Minibinder mutations against a DUF4440 domain-containing protein

An arginine on one of the target's helices is the landmark of this site, met in the starting design by two aromatic rings and an aspartate. The target is a DUF4440 domain-containing protein from Pseudomonadota, and the binder is a 74-residue minibinder. All structures and rankings here are computed, and none has been checked by experiment.

Target sequence: MTWRLDRGRLALIGWLFSILLSATLSPSANADFETEIAAEGGKWARYYEQENLEGLMTLYVDDAVVALHGQPALFGIEAIRDYFSTRIGKAESIFELDYELRETHGDIAYIISKYWLKAIDKETGDIYKDAGRSLLVYKKQEGQWKIAADIDQATPDVTWPAPSGLN

Starting binder: MRPKILWIDDGDNYFDLEAEDADEDGIYTVYLYAISKESNDVEAAVELEFRHPLSDEELEELLELFKELYNKLQ

The two are predicted to dock like this:
Amino acid sequence: MTWRLDRGRLALIGWLFSILLSATLSPSANADFETEIAAEGGKWARYYEQENLEGLMTLYVDDAVVALHGQPALFGIEAIRDYFSTRIGKAESIFELDYELRETHGDIAYIISKYWLKAIDKETGDIYKDAGRSLLVYKKQEGQWKIAADIDQATPDVTWPAPSGLN
Amino acid sequence: MRPKILWIDDGDNYFDLEAEDADEDGIYTVYLYAISKESNDVEAAVELEFRHPLSDEELEELLELFKELYNKLQ
């Protein structure tokens, strides 16, 4: 899912402060790991939307491997940079994830998710849709979780529409 | 529309929001982060849990309020 500020809707929000009072805070040691990983996902999405290739590359280890189905495997940060340099800014992409497994062991973490990707070419309007499962592996370096591996594949039990209704 | 990702670019920080769909217990989690532009570190983080989803307008307001609070506490 991709979201950008809708200037027309901002004027309608000013009177909804009572909703914030219903929030619950959940402190937890396990939340540190999940919170840290979620922050990295947020940085990734923001850098991609900003078309900030240099920022995006900071989220990977130097020897990362990216193996997206239907594409040649990318070994190392230079191959990954080249891949995104030709794609960043070309499509509006909407991602939805459904976490199935999040585990950590020392400075290694791995995440298995169902995913739904809808990409709309900005010049042609052509729509590309893909769904399946991904495995992300992170390494923690100097206090930051960085992507070490990103592998996906279509699986027949992950179908459209996405749980949110995205289609 | 879930998950939602929003951000504000303000001064020395990015302020990031991620809103998740309900988990198995029906809880909607919203994460809020203040990110240093200089170091890329998370300087502050808040996790909020709701028993109902927030609208897009409510999420935008929440992120703006978080930014204002963070800036005042500096």

Binder W7, Y14 and D16 surround that arginine, target R46. Nearby, binder I5 rests against target A45, while binder I35 and N40 meet target K43. Each candidate is built on and compared with the template, meaning the best design so far.

1. Y33F removes the hydroxyl from a strand 3 tyrosine that lies against target T35 and A39 and hydrogen-bonds to their backbone. The candidate ranks far higher and becomes the template. The binder shifts, and the ring now covers target A38 as well. This patch of small side chains probably suits a plain hydrophobic ring better than one with a polar tip to accommodate.

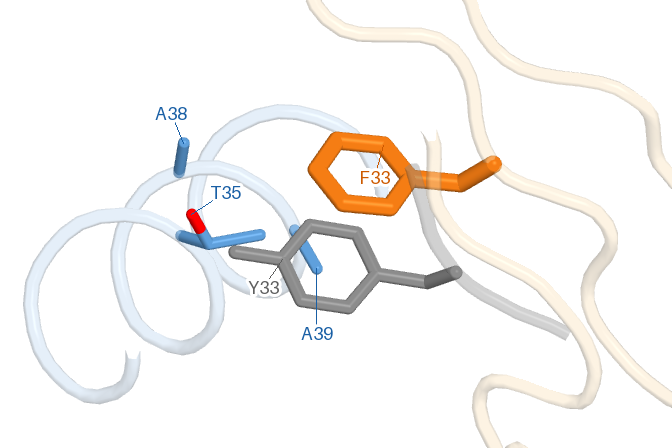
Y33F beside target T35, A38 and A39, with the old side chain gray, the new one orange and target residues blue. Each close-up shows one of several predicted models, with close polar atoms joined by dashes; a bond that most other predictions lack is treated as absent in the text.

2. M1V, D16E and D21S come together. The M1 backbone hydrogen-bonds to target E96, D16 forms a salt bridge with target R46, and D21 grazes target S164. This is expected to be a much weaker binder. In the shifted pose, E16 keeps the bridge and S21 bonds to target E96, but binder V1 and R2 lose their hold on E96. The longer acid may displace the sheet, though no single mutation can be blamed.

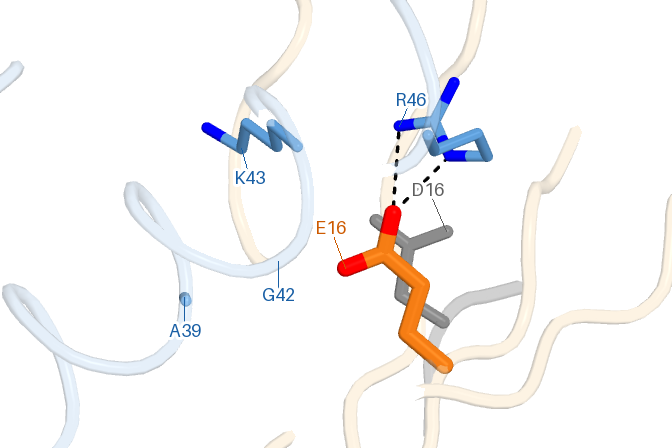
D16E with target A39, G42, K43 and R46.

3. R2K changes a loop arginine that lies across target I94, F95 and E96. The ranking hardly moves, and the template stays. Lysine still reaches target I94 and E96 in an adjusted pose, so either long, positive side chain seems adequate.

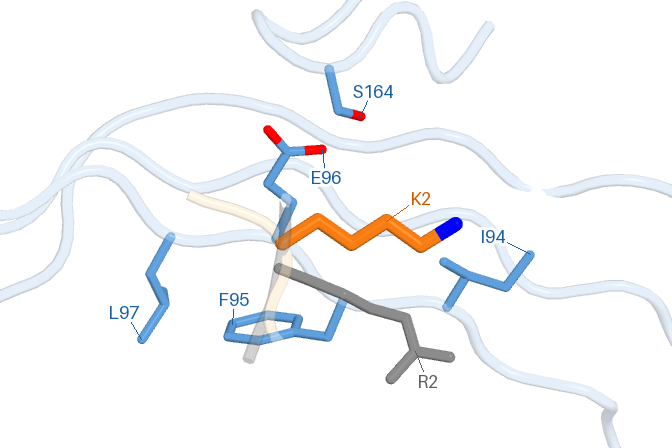
R2K near target I94, F95 and E96.

4. E20M replaces a strand 2 glutamate that has no consistent target partner. The candidate ranks level with the template and is set aside. The pose moves, but methionine finds no partner either, which probably accounts for the tie.

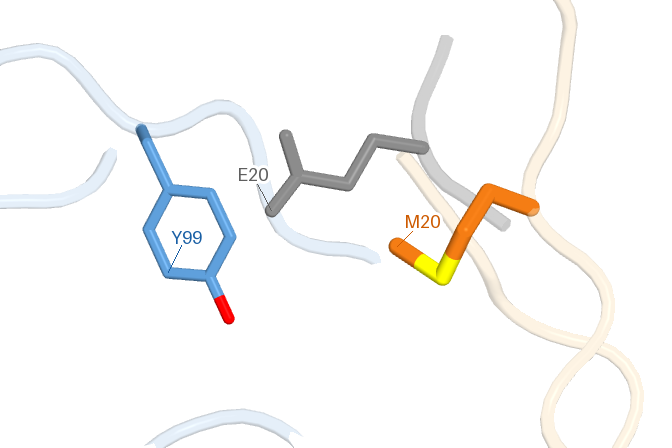
E20M with target Y99.

5. F33Y, A45E and F50Y alter the ring on target T35, A38 and A39, an alanine just reaching target T35, and a phenylalanine against target W15. The combination ranks far lower. It yields no reliable model of the complex, so new contacts cannot be read. Restoring the hydroxyl plausibly hurts, given candidate 1, but the other mutations may contribute.

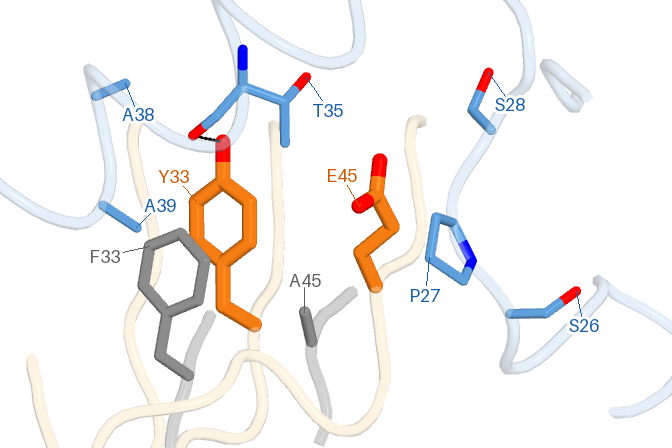
F33Y and A45E among target P27, T35, A38 and A39.

6. L69E puts an acid on the binder's helix, where leucine only brushes target L20. A stronger binder is expected, and this becomes the template. In the new pose, E69 lies against target G14 and F17 and hydrogen-bonds to target S18, while binder L32, V46 and L48 gather around F17. The gain may come from both the polar bond and the burial of that ring.

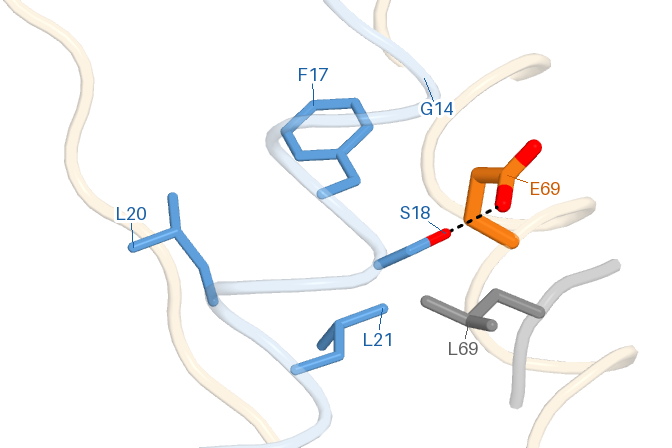
L69E beside target G14, F17, S18 and L20.

7. F33S takes away the ring covering target T35, A38 and A39. The ranking drops sharply. Serine makes only faint contact with target A39, and binder E18 loses target A38 and G42. A few contacts appear elsewhere, but they apparently cannot replace a broad nonpolar surface on this helix.

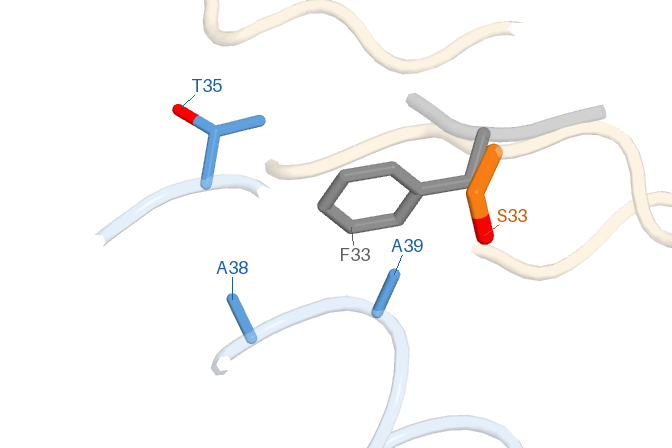
F33S facing target T35, A38 and A39.

8. E18D shortens a strand 2 glutamate that touches target A38 and G42 and hydrogen-bonds to the G42 backbone. Predicted binding is essentially unchanged, so the template keeps glutamate. Aspartate only skims target A38, suggesting that the lost bond is worth little or is offset by new contacts, such as binder P3 with target E96.

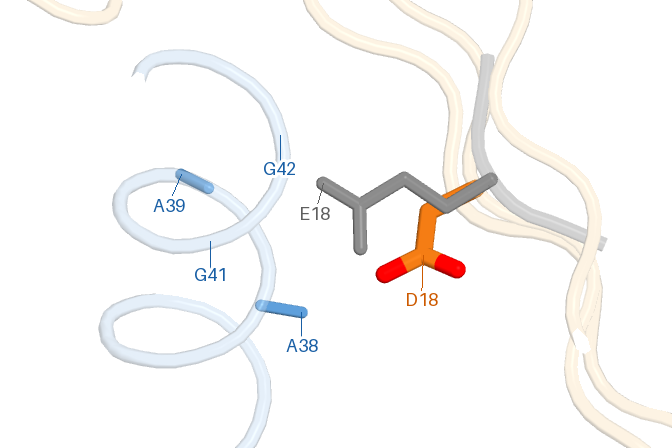
E18D near target A38, G41 and G42.

9. W7Y, D16E and E58D are all conservative on paper. W7 lies against target R46 and Q50 and hydrogen-bonds to target E49, D16 pairs with R46, and E58 touches target L5. Together they are expected to make a far weaker binder, with no dependable placement on the target. Disturbing two partners of R46 at once is a likely cause, though their effects are not separated.

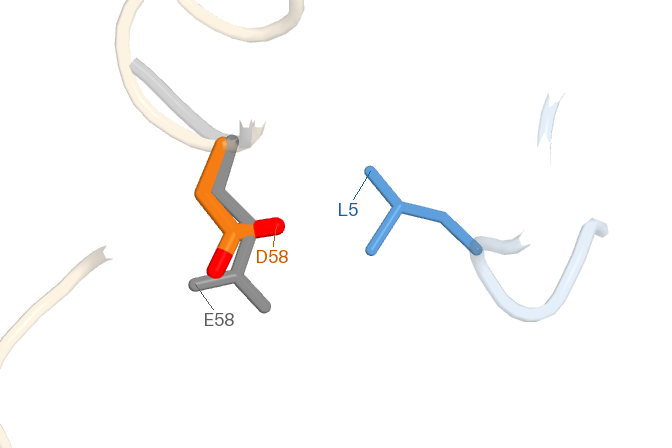
E58D beside target L5, with the variant laid onto the earlier design's pose.

10. Y14W enlarges the strand 2 ring that sits against target R46 and Q50. It ranks about the same and is not kept. Tryptophan holds both contacts, while binder S39 and D41 lose hydrogen bonds to target Q144. Either aromatic face seems able to cover the long arginine and glutamine side chains.

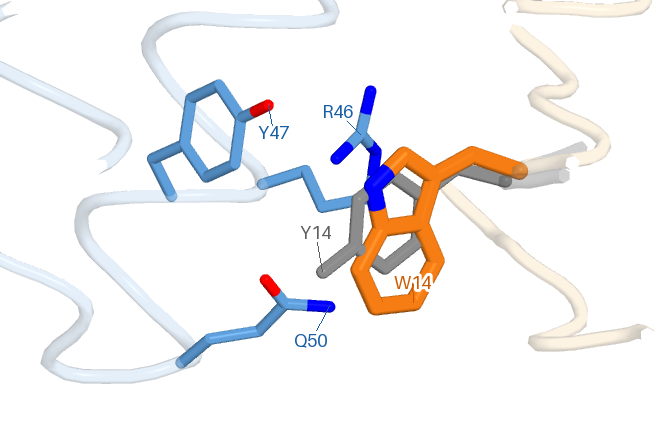
Y14W with target R46, Y47 and Q50.

11. E18F trades the glutamate on target A38 and G42 for a ring. The result is another tie, leaving the template alone. Phenylalanine lies over target A38 and G41 without the backbone hydrogen bond, which suggests that this position needs neither that bond nor a charge.

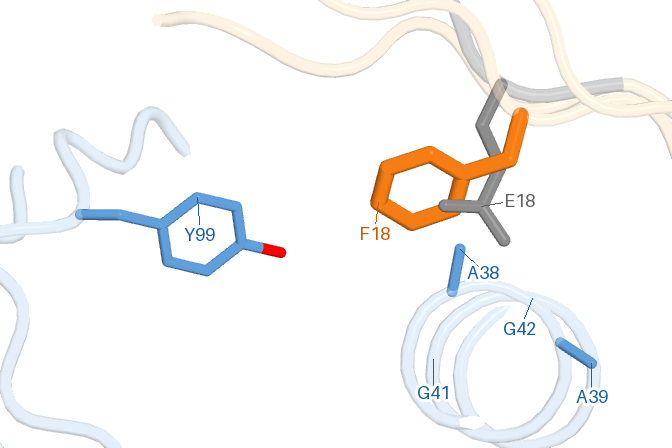
E18F near target A38, G41, G42 and Y99.

12. D9E, E18V and E47K change three acids. D9 has no regular partner, E18 meets target A38 and G42, and E47 sits near another negative charge, target D32. The candidate ranks higher, and all three mutations enter the template. The new side chains make only glancing contacts: E9 with target Q50, V18 with target A38 and G42, and K47 with target E34 and T35. As the pose shifts, binder N40 settles against target Y47. Relief of charge repulsion is a reasonable explanation, but E47K is never tested alone.

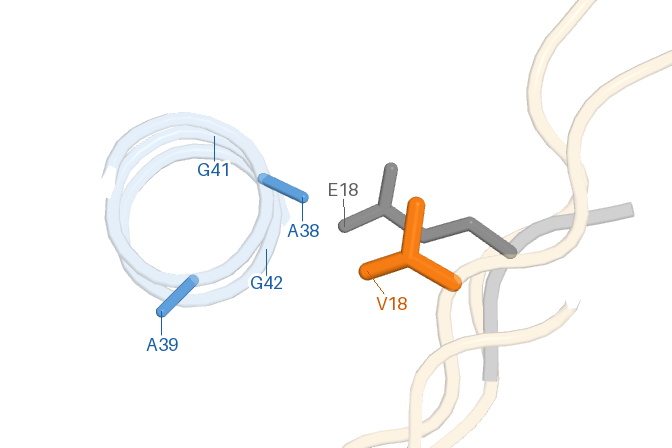
E18V with target A38, A39, G41 and G42.

13. L62I reshapes a helix leucine that has no lasting target contact. Expected binding stays about where it was, and leucine is retained. Isoleucine reaches target L16 in a shifted pose, and binder V46 meets target A23. These added contacts do not explain the flat result.

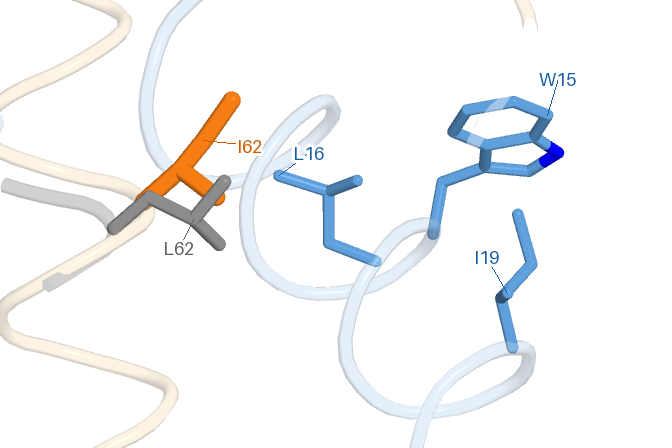
L62I beside target W15, L16 and I19.

14. K47R replaces the lysine at the edge of target E34 and T35. The candidate ranks alongside the template, which stays in place. Arginine forms salt bridges with target D32 and E34, but such pairs may bring little net benefit when water competes for both charges.

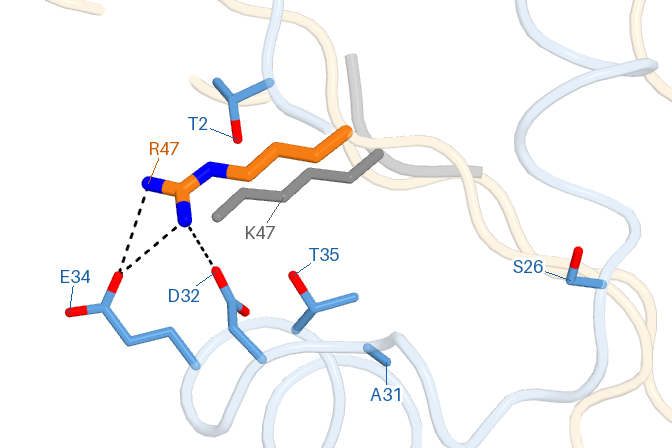
K47R near target D32, E34 and T35.

15. D16W, N40V and L65M come next. D16 pairs with target R46, and L65 has no settled partner. N40 hydrogen-bonds to target K43 through its backbone and also bonds to target Y47 and T58. This candidate ranks far lower, and its position on the target cannot be modelled with confidence. Tryptophan cannot form the salt bridge and valine cannot make side-chain hydrogen bonds, so either loss could be responsible.

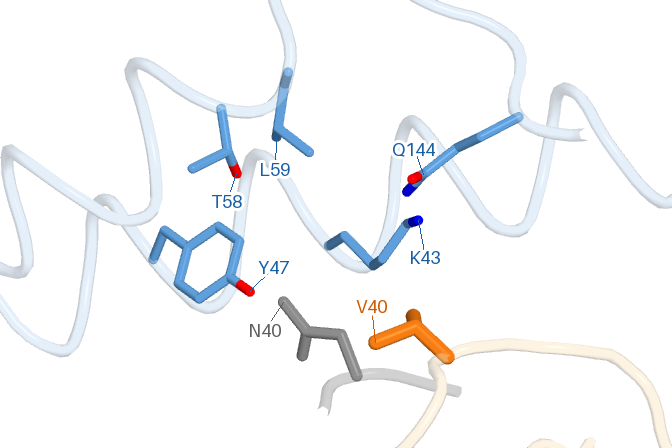
N40V among target K43, Y47, T58, L59 and Q144.

16. A44N adds an amide on strand 4, where alanine makes no persistent contact with the target. No real change in binding is predicted, and the mutation is dropped. Asparagine is equally unengaged, so the position probably lies outside the working interface.

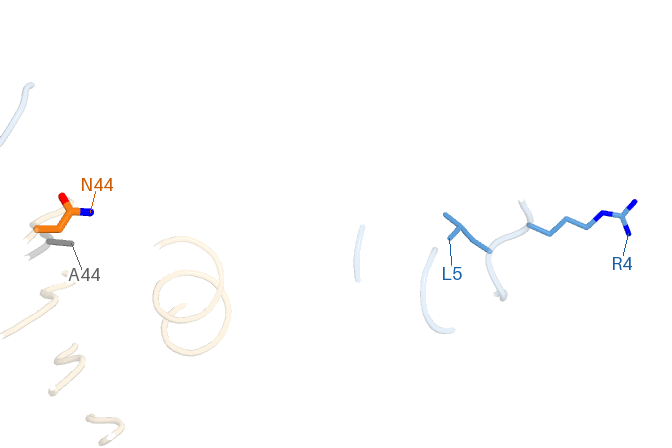
A44N with target R4 and L5.

17. A45L, L48V and H52N change residues with little hold on the target: A45 grazes target T35, L48 grazes target I19, and H52 has no regular partner. The ranking is about even, so none is carried forward. In a shifted pose, L45 rests against target P27 and T35, V48 skims target F17, and N52 stays free. Binder N40 loses its packing with target Y47, so gains and losses may cancel.

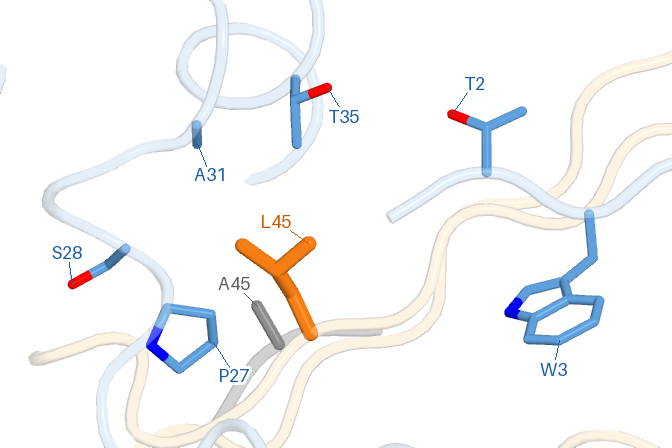
A45L near target P27, S28, A31 and T35.

18. L48I moves the branch point of the strand 4 leucine that lightly touches target I19. It ranks neither clearly higher nor lower, and the template stands. The pose shifts, leaving I48 without a steady partner while binder L65 meets target F17. Side-chain shape at position 48 appears to matter little among those tried.

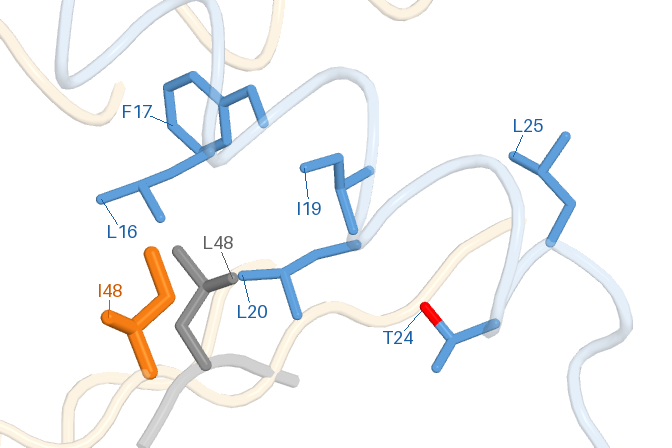
L48I with target L16, F17, I19 and L20.

The best design overall is candidate 12, which carries D9E, E18V, Y33F, E47K and L69E. It ranks far higher than the start, and its interface is predicted with confidence.

Final binder: MRPKILWIEDGDNYFDLVAEDADEDGIYTVYLFAISKESNDVEAAVKLEFRHPLSDEELEELLELFKEEYNKLQ

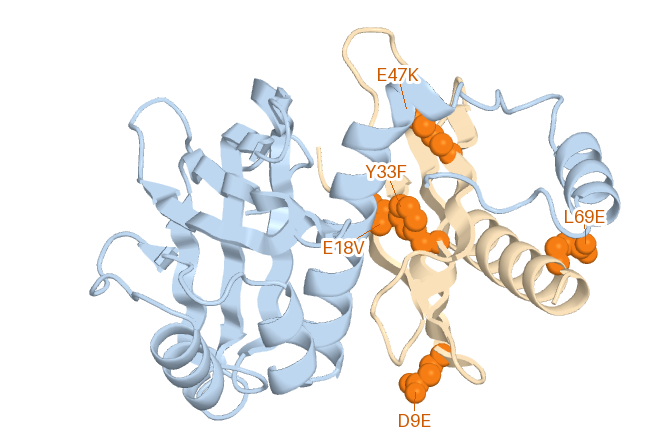
The whole final complex, with the target pale blue, the binder pale orange and side chains that differ from the start as orange spheres.

The predictions favor a binder whose sheet covers the target helix running from T35 to Q50. The clearest preference is for phenylalanine at binder position 33, over target T35, A38 and A39, with binder Y31 alongside. Further along, the best model has aromatics at binder positions 7 and 14 against target R46 and Q50, and the short acid D16 paired with R46. Binder I5 and I35 supply nonpolar contact with target A45 and K43, and the polar binder N40 bonds to target K43, Y47 and T58. At the edge, binder R2 meets target E96 and binder E20 pairs with target R102.

The predictions also favor glutamate over leucine at binder position 69, although its contacts are not prominent in the final model, and possibly a positive residue at 47, near target D32 and E34. Binder position 18 tolerates varied side chains. Avoid tyrosine or serine at 33, and be cautious with binder W7, D16 and N40: every candidate that changes them ranks far lower, though always with other mutations present.